Our target is a glyoxalase/fosfomycin resistance/dioxygenase domain-containing protein: MKNAVNWFEIPATNYERAKKFYGTMLGIAITDMHMPNVKYGMFPYDNDNNGVGGGIVEMEGAKPSANGITLYLNAGNDLNDPLGRVESAGGKILMPKTDIGENGYMAQLMDTEGNRIALHSWN

Our starting binder is a nanobody: EVQLVESGGGLVQPGGSLRLSCAASGGSISRSFMGWFRQAPGKEREFVAAILVIVARIAYADSVKGRFTISADNSKNTAYLQMNSLKPEDTAVYYCAKLDSTDKADWGQGTLVTVSS

Folding the sequences together gives this model.
């Protein structure tokens, strides 16, 4: 398989709060795809080259958790850029930028919804 | 660049069924929201159903829940709307949409559904 993940979804209890958090932290535009009883936002991704995309979802049964899967988001060139915006955007830094050797850098955070999220960058 | 062609509309008696198809070309539906909307005479276009195809995340308008089913077939690049237990109030032109970004959608030309005795 080319990628171990085809699509990811981040649960939210307050979609607009989560959209603002991820948009501000990552410096990206989250695209709204609202429907009745489902609030949905899509992360930008390279659809033409089979890039992996995902969304933020607020719907019945989509519950945030700090005790589930750890998603390692693509933090761009240097994860300190998005990491430096986490707390002003309403999140909490759980692990600062950490050198993991040949595999680059990682960090962990709590988003505004209560999900534990990781960042990865090569620099 | 994306073209959507709806089919399957027609005249049907109350309580009957129709299946609408939306064939897409010029772009894959597999990682998109596909939606059905309808517009009755003298009314604004209203949401009917949508599917995020890759994970089959589905939403319906309350007025059609339990009667209509949205689906997609990636091998045919086609979305469907199965409409059961049709009512005169379902009479409308039904439009398919491919929703790529918040403020931009590709629309089909529509297919007329008439529910009448």
């Amino acid at each position: 398989m080319k990628n171990a993940v085809n699509w990811f979804e981040i649960p939210a209890t307050n979609y607009e709060r989560a959209k603002k958090f991820y948009g501000t932290m990552l410096g990206i535009a989250i695209t709204d795809m609202h429907m009745p009883n489902v609030k949905y936002g899509m992360f930008p991704y390279d659809n033409d080259n089979n890039g992996v995309g995902g969304g933020i979802v607020e719907m019945e049964g989509a519950k945030p958790s700090a005790n589930g899967i750890t998603l390692y988001l693509n933090a761009g060139n240097d994860l300190n850029d998005p990491l430096g915006r986490v707390e002003s955007a309403g999140g909490k830094i759980l692990m600062p930028k950490t050198d993991i050797g040949e595999n680059g850098y990682m960090a962990q955070l709590m988003d505004t919804e209560g999900n534990r999220i990781a960042l990865h960058s090569w620099n | 660049e994306v073209q959507l062609v709806e089919s399957g509309g027609g005249l049907v008696q109350p309580g009957g069924s129709l299946r609408l198809s939306c064939a897409a070309s010029g772009g894959s539906i597999s990682r998109s929201f596909m939606g059905w909307f309808r517009q009755a005479p003298g009314k604004e276009r209203e949401f009917v159903a949508a599917i995020l195809v890759i994970v089959a995340r589905i939403a319906y308008a309350d007025s059609v829940k339990g009667r209509f089913t949205i689906s997609a077939d990636n091998s045919k690049n086609t979305a469907y709307l199965q409409m059961n237990s049709l009512k005169p109030e379902d009479t409308a032109v039904y439009y398919c949409a491919k929703l790529d970004s918040t403020d931009k959608a590709d629309w089909g030309q529509g297919t007329l559904v008439t529910v009448s005795s």

I number residues sequentially along each chain, not by an antibody scheme. Every structure I describe, and every gain or loss, is computed rather than measured.

The site is mostly loops, with target Glu9, Tyr40 and Met42 on strands. The target offers a greasy patch around Met33 and Met35, aromatic rings at Trp7 and Tyr45, and backbone at Asp32 available for hydrogen bonding.

The nanobody meets that patch with Phe33 in CDR1, framework Phe47, Ala50, Leu52 and Ala59 in CDR2, and Leu99 in CDR3. Its Ile54 and Val55 lie against target Trp7, while its Arg31, Arg57 and Thr102 supply polar contacts. This design is the current lead as we begin.

## Mutant 1: Ile54Glu

If we introduce Ile54Glu, the predicted verdict for binding is impairment. The binder's isoleucine rests against target Asn6 and Trp7, and with glutamate there is no reliable model of the complex. My inference is that a carboxylate, which is costly to strip of water, makes a poor partner for the tryptophan ring.

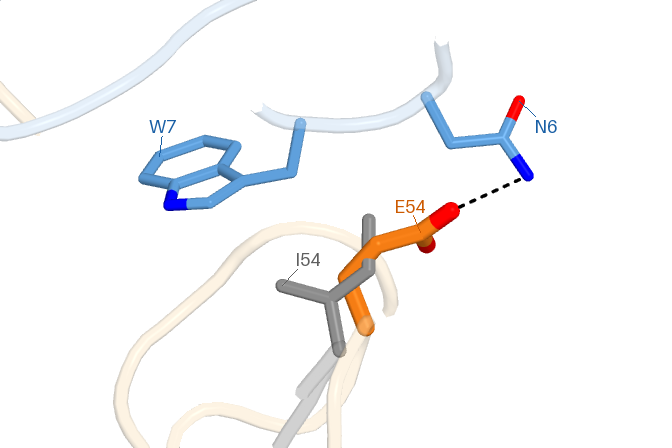
Ile54Glu, with the old side chain in gray, the new one in orange, and target Asn6 and Trp7 in blue. Only one of the repeated predictions is pictured each time, with dashes for its possible hydrogen bonds; some don't hold up in repeat predictions, and the text doesn't count them.

## Mutant 2: Arg31Asn/Ser32Gly

For Arg31Asn/Ser32Gly, the computed call is worse. Binder Arg31 lies along target Tyr45 and hydrogen-bonds to it and to the backbone of target Gly51, while binder Ser32 has no consistent partner. The mutant's placement is uncertain. Losing arginine's reach could matter, as could loosening CDR1 with glycine, and this pair cannot separate the two.

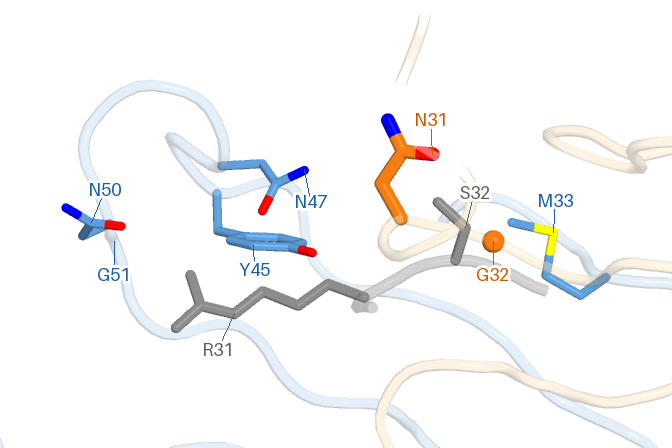
Arg31Asn/Ser32Gly near target Met33, Tyr45, Asn47 and Gly51.

## Mutant 3: Arg57Asn/Ser101Leu

I'd call Arg57Asn/Ser101Leu a predicted loser for binding. Binder Arg57 forms a salt bridge with target Glu9 and leans on target Tyr40 and Met59, whereas binder Ser101 only grazes target Thr31 and Met33. No clear binding mode emerges. I suspect the missing charge, though the bulkier leucine may share the blame.

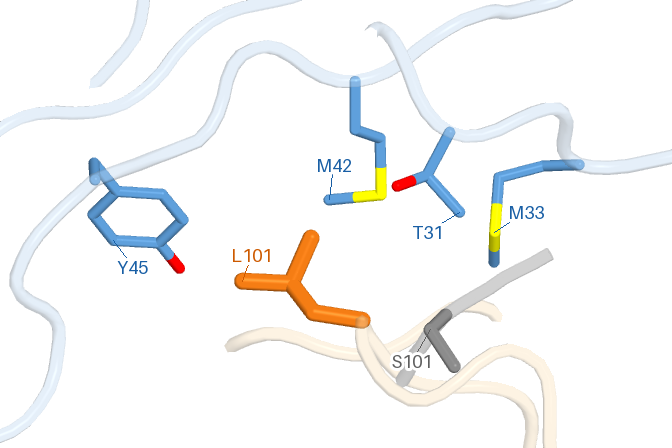
Ser101Leu with target Thr31, Met33, Met42 and Tyr45.

## Mutant 4: Ile54Arg

Scoring Ile54Arg suggests poorer predicted binding. We again replace the isoleucine beside target Asn6 and Trp7, and again get no dependable pose. Arginine can stack on tryptophan in principle, but both signs of charge now fare badly here, which points to a preference for a nonpolar side chain.

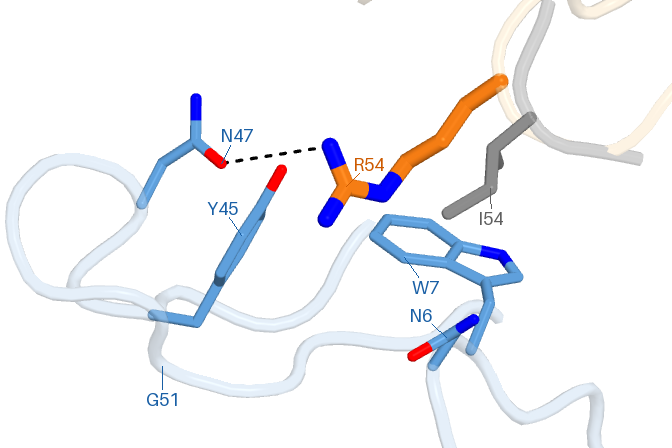
Ile54Arg with target Asn6, Trp7, Tyr45 and Asn47.

## Mutant 5: Val55Lys/Ala59Met

Against the current lead, Val55Lys/Ala59Met is predicted to be far weaker. In the lead, the valine contacts target Trp7 and the alanine contacts target Met35; the mutant cannot be placed with confidence. Lysine may bring unwelcome charge to a nonpolar contact, and methionine may crowd a spot that suits a methyl group.

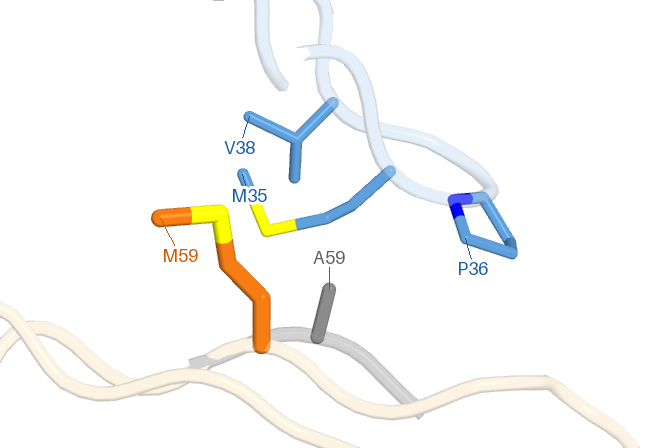
Ala59Met beside target Met35, Pro36 and Val38.

## Mutant 6: Arg31Leu/Thr102Trp

If we introduce Arg31Leu/Thr102Trp, the expected verdict is severe impairment. Both original residues make hydrogen bonds, the arginine with target Tyr45 and Gly51, the threonine with the backbone of target Asp32. We have no trustworthy structure for their replacements, but putting hydrophobic groups at two polar anchors plausibly undermines both.

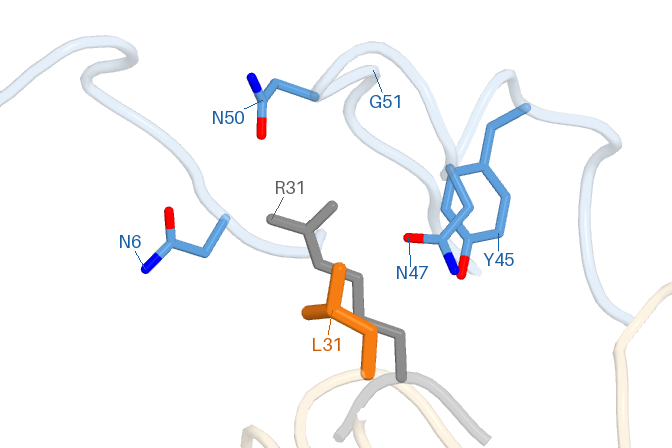
Arg31Leu near target Tyr45, Asn47, Asn50 and Gly51.

## Mutant 7: Arg31Ser/Ile54Tyr

For Arg31Ser/Ile54Tyr, the computed call is far worse. Serine is too short to lie along target Tyr45 as arginine does, and tyrosine puts a large ring where isoleucine meets target Asn6 and Trp7. We may be opening one gap and overfilling another, though the new pose is too uncertain to tell.

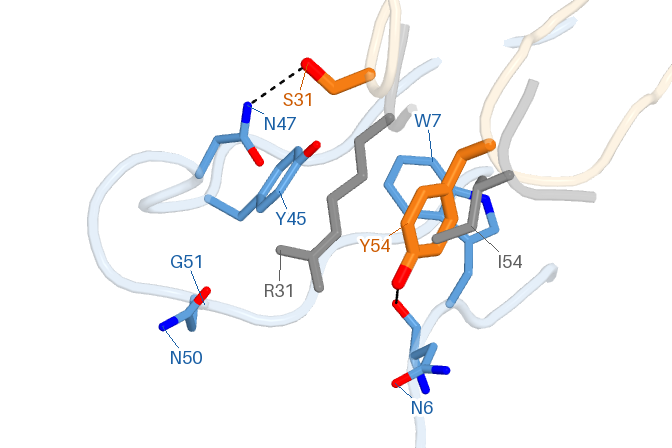
Arg31Ser/Ile54Tyr with target Asn6, Trp7, Tyr45 and Gly51.

## Mutant 8: Ile54Pro/Thr102Gly

I'd call Ile54Pro/Thr102Gly a loser for modelled binding. Proline keeps target Trp7 but lets go of Asn6. Glycine loses the hydrogen bond to target Asp32 and merely brushes target Thr31. Elsewhere, binder Asp100 picks up target Met42, while binder Phe33 leaves target Tyr40. Both mutated sites give something up, so either could be responsible.

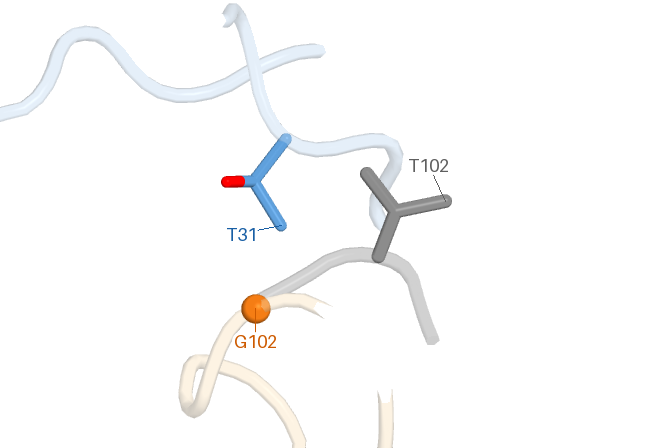
Thr102Gly near target Thr31, with the old binder laid onto the new pose.

## Mutant 9: Thr102Ile

Scoring Thr102Ile suggests poorer predicted binding. This is a cleaner comparison, because isoleucine keeps threonine's branching but has no hydroxyl. The bond to the backbone of target Asp32 disappears, leaving only a faint contact with target Thr31. I infer that the hydroxyl is the useful part. Our starting design remains the current lead.

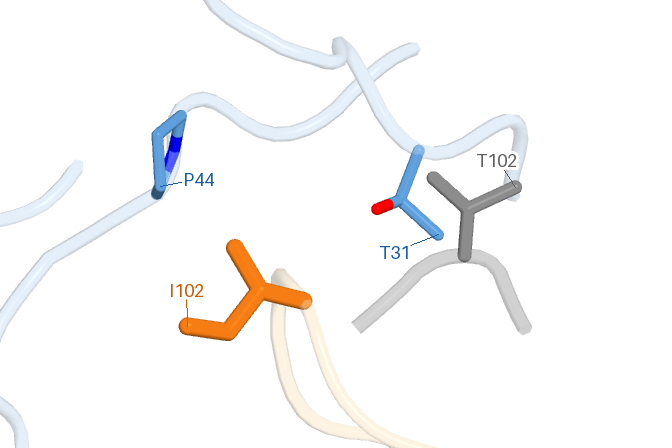
Thr102Ile with target Thr31 and Pro44, with the old binder superimposed on the new pose.

## Mutant 10: Arg31Asn/Phe33Leu

Against the current lead, Arg31Asn/Phe33Leu is predicted to be stronger, and we carry both mutations forward. Asparagine gives up arginine's hydrogen bonds and only skims target Met33, Met42, Tyr45 and Asn47. Leucine keeps target Met33 and Met35, without phenylalanine's reach to Tyr40 and Met42.

The nanobody also shifts. Its Arg57 gains target Val38 and its Ala59 gains target Pro36, while its Leu52 leaves target Trp7 and its Ile54 leaves target Asn6. The contacts alone don't explain the gain; perhaps smaller CDR1 side chains let the binder seat more comfortably.

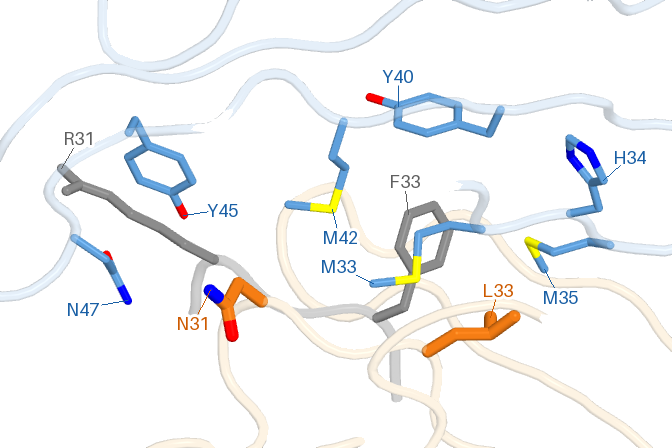
Arg31Asn/Phe33Leu with target Met33, Met35, Tyr40, Met42, Tyr45 and Asn47.

## Mutant 11: Ser101Gly

If we add Ser101Gly to this new lead, the predicted verdict is impairment. Serine only lightly touches target Thr31, Asp32 and Met33. Glycine gains a backbone-to-backbone hydrogen bond with target Asp32, and binder Asn31 gains a bond to target Tyr45. Those additions don't account for a loss, although a more flexible CDR3 might cost more to order.

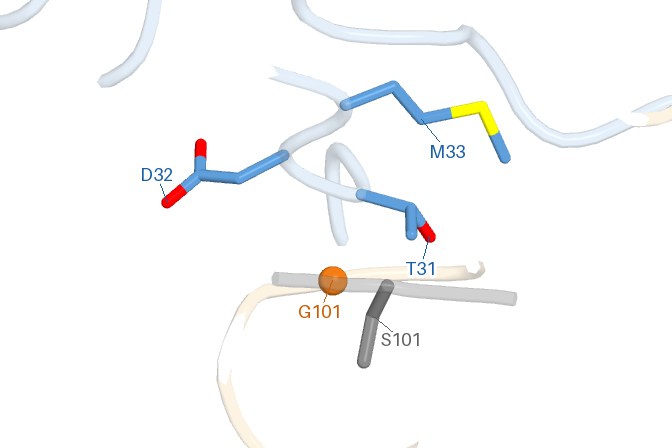
Ser101Gly beside target Thr31, Asp32 and Met33.

## Mutant 12: Asn31Arg

For the reversion Asn31Arg, the computed call is worse. The pose shifts, and asparagine's glancing contacts give way to arginine's original packing on target Tyr45 and hydrogen bonds with Tyr45 and Gly51. So with binder Leu33 present, asparagine is favored even though arginine looks better connected. Its poor showing in mutant 2 may reflect the accompanying glycine, or the phenylalanine still at binder position 33.

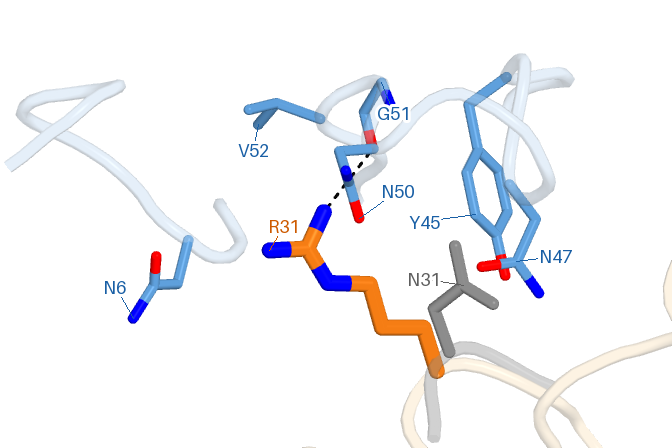
Asn31Arg near target Tyr45, Asn47 and Gly51, with the old binder laid onto the new pose.

## Mutant 13: Ile54Val/Thr102Gly

I'd call Ile54Val/Thr102Gly a predicted loser. Valine still touches target Trp7. Binder Thr102, however, holds the backbone of target Asp32 through both its main chain and its side chain, and glycine abandons this for a light touch on target Thr31. That fits the Thr102Ile result, though the smaller valine may contribute too.

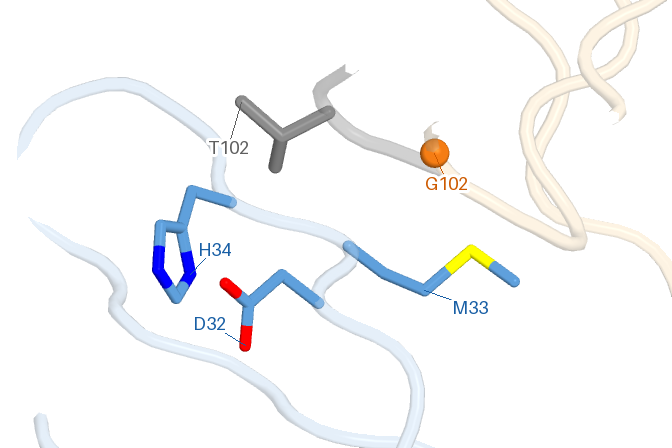
Thr102Gly alongside target Asp32, Met33 and His34.

## Mutant 14: Ser30Arg

Scoring Ser30Arg suggests better predicted binding, so it joins Asn31 and Leu33 in the current lead. Serine hydrogen-bonds to target Asn47, and arginine keeps that partner while also bonding to target Tyr45. Binder Asn31 gains its own bond to that tyrosine, although binder Leu33 loses target Met33. A long hydrogen-bond donor seems well suited to spanning this polar loop.

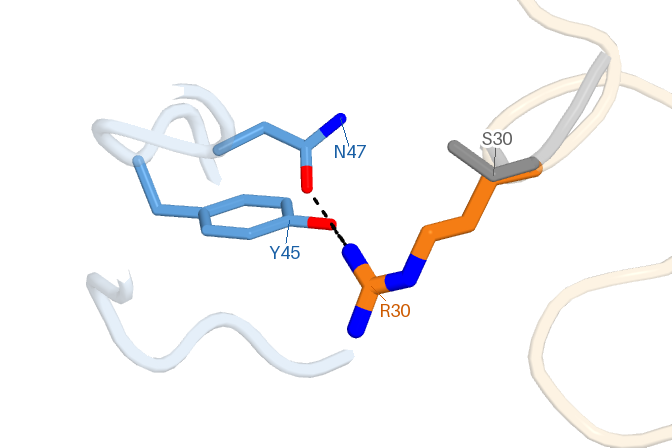
Ser30Arg with target Tyr45 and Asn47.

## Mutant 15: Ile54Tyr/Asp100Tyr

Against the current lead, Ile54Tyr/Asp100Tyr is expected to be much weaker. The isoleucine sits against target Trp7, while the aspartate hardly reaches target Thr31 and Met33. The mutant has no convincing docked arrangement. Tyrosine at binder position 54 again accompanies a large loss, hinting at crowding, but each time another mutation comes with it.

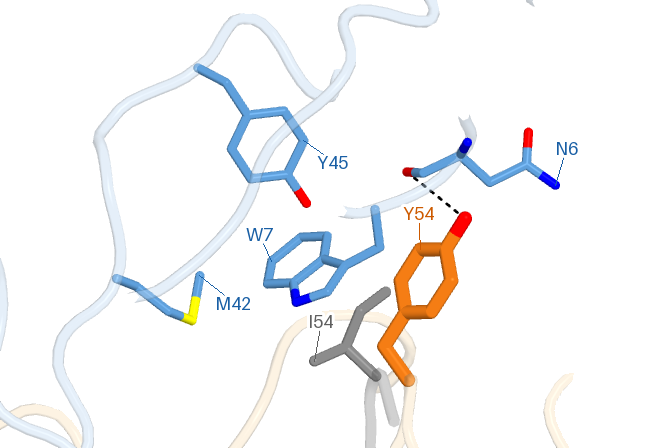
Ile54Tyr among target Asn6, Trp7, Met42 and Tyr45.

## Mutant 16: Leu52Val/Asp100Ala

If we introduce Leu52Val/Asp100Ala, the predicted verdict is major impairment. Binder Leu52 nestles against target Met33 and Tyr40, and valine may fall short of them. Binder Asp100 makes little target contact but could help shape CDR3. With the mutant's geometry unresolved, both explanations stay open.

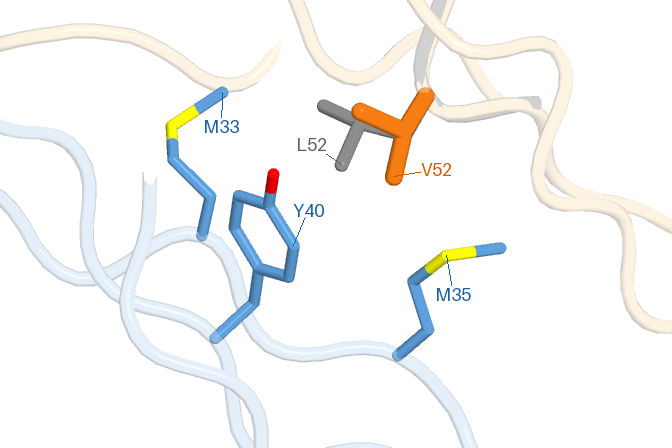
Leu52Val near target Met33, Met35 and Tyr40, with the variant laid onto the earlier design's pose.

## Mutant 17: Arg57Ser

For Arg57Ser, the computed call is far worse. Arginine does two jobs, pairing its charge with target Glu9 and laying its long side chain against target Met35, Val38 and Met59. Serine manages only a trace of contact with Met35. Binder Leu33 regains target Met33, apparently to little avail. This single mutation isolates the arginine's importance, though it removes charge and packing together.

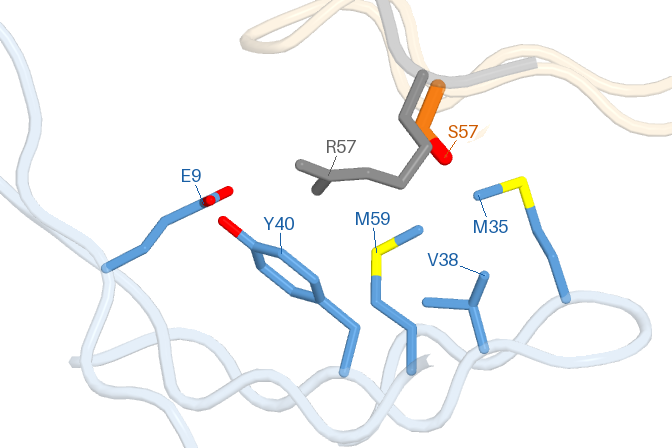
Arg57Ser with target Glu9, Met35, Val38, Tyr40 and Met59.

## Mutant 18: Asn31Thr

I'd call Asn31Thr a loser for predicted binding. Threonine keeps the packing and hydrogen bond with target Tyr45, and trades target Met42 for Trp7. Binder Leu33, Ala59 and Leu99 even gain methionine contacts. But binder Thr102 loses its packing and backbone-to-backbone bond with target Asp32, along with its bond to target His34. The cost of this CDR1 mutation may therefore be paid over in CDR3.

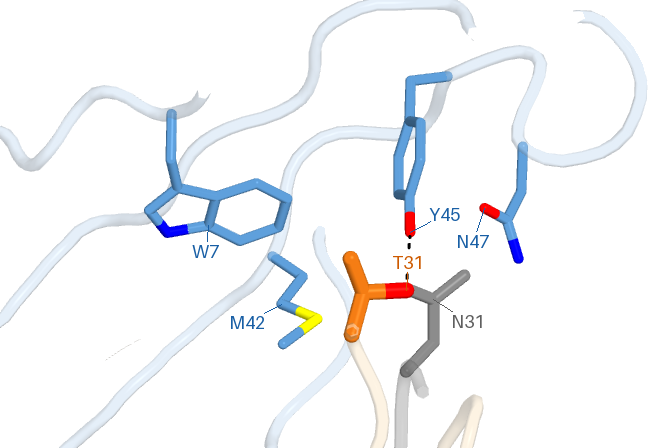
Asn31Thr near target Trp7, Met42, Tyr45 and Asn47.

## Mutant 19: Ile51Val/Ala59Phe

Scoring Ile51Val/Ala59Phe suggests much poorer predicted binding. Valine drops isoleucine's marginal contact with target Met35. Phenylalanine exchanges alanine's contact with target Pro36 for Met35, Val38 and Tyr40, and the nanobody moves. Its Phe47 gains target Met35 and its Leu52 gains target Trp7, but its Arg30 loses the bonds to target Tyr45 and Asn47, and its Asn31 switches to a backbone bond with that tyrosine. I suspect the ring levers CDR1 out of position, although I can't exclude the valine.

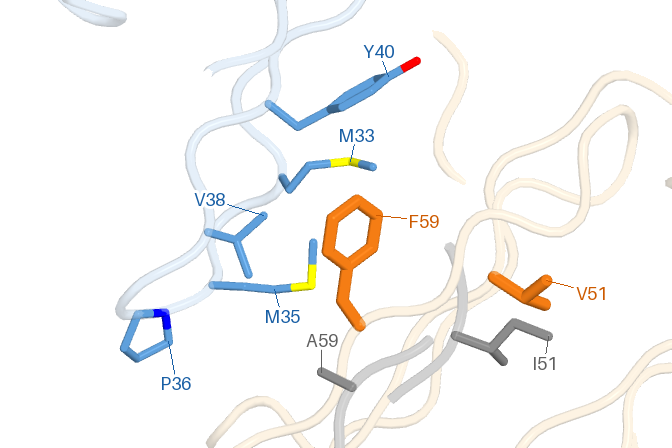
Ile51Val/Ala59Phe with target Met33, Met35, Pro36, Val38 and Tyr40.

## What this target wants

Our best design overall carries Ser30Arg/Arg31Asn/Phe33Leu: EVQLVESGGGLVQPGGSLRLSCAASGGSIRNSLMGWFRQAPGKEREFVAAILVIVARIAYADSVKGRFTISADNSKNTAYLQMNSLKPEDTAVYYCAKLDSTDKADWGQGTLVTVSS

It is predicted to bind far better than the starting nanobody, with moderate confidence in the modelled interface.

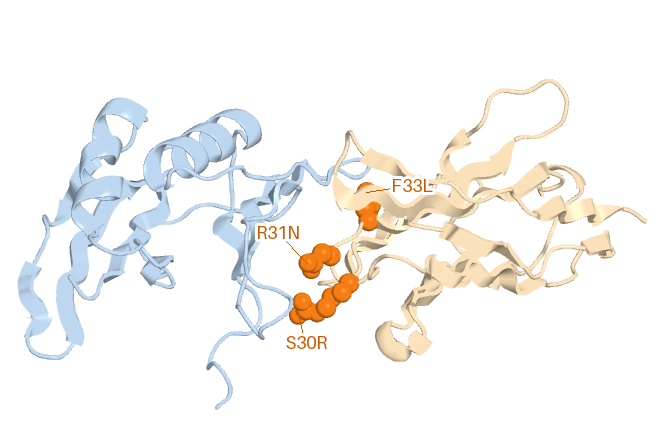
The final complex, with the target in pale blue, the binder in pale orange and the Ser30Arg/Arg31Asn/Phe33Leu side chains as orange spheres.

So what should you take away? The predictions favor a nonpolar center held in place by polar anchors. At binder position 57 they favor arginine, long and positive, facing target Glu9. At 102 they favor threonine, whose hydroxyl reaches the target backbone at Asp32 and His34. In CDR1 they favor Arg30 bonding to target Tyr45 and Asn47, with Asn31 beside it.

Between those anchors, the favored side chains are mostly aliphatic: binder Leu33 on target Met35, binder Leu52 on target Met33 and Tyr40, and binder Ile54 and Val55 on target Trp7. The binder's small Ala59 joins its Phe47 against target Pro36. Much of that evidence comes from paired mutations, so hold it more loosely.

The predictions argue against charge at binder position 54, a short neutral residue at 57, glycine at 101 and losing the hydroxyl at 102. More tentatively, they discourage extra bulk at 54 and 59. And since several mutants gain contacts yet lose predicted affinity, whenever you add a contact, check that the anchors elsewhere still hold.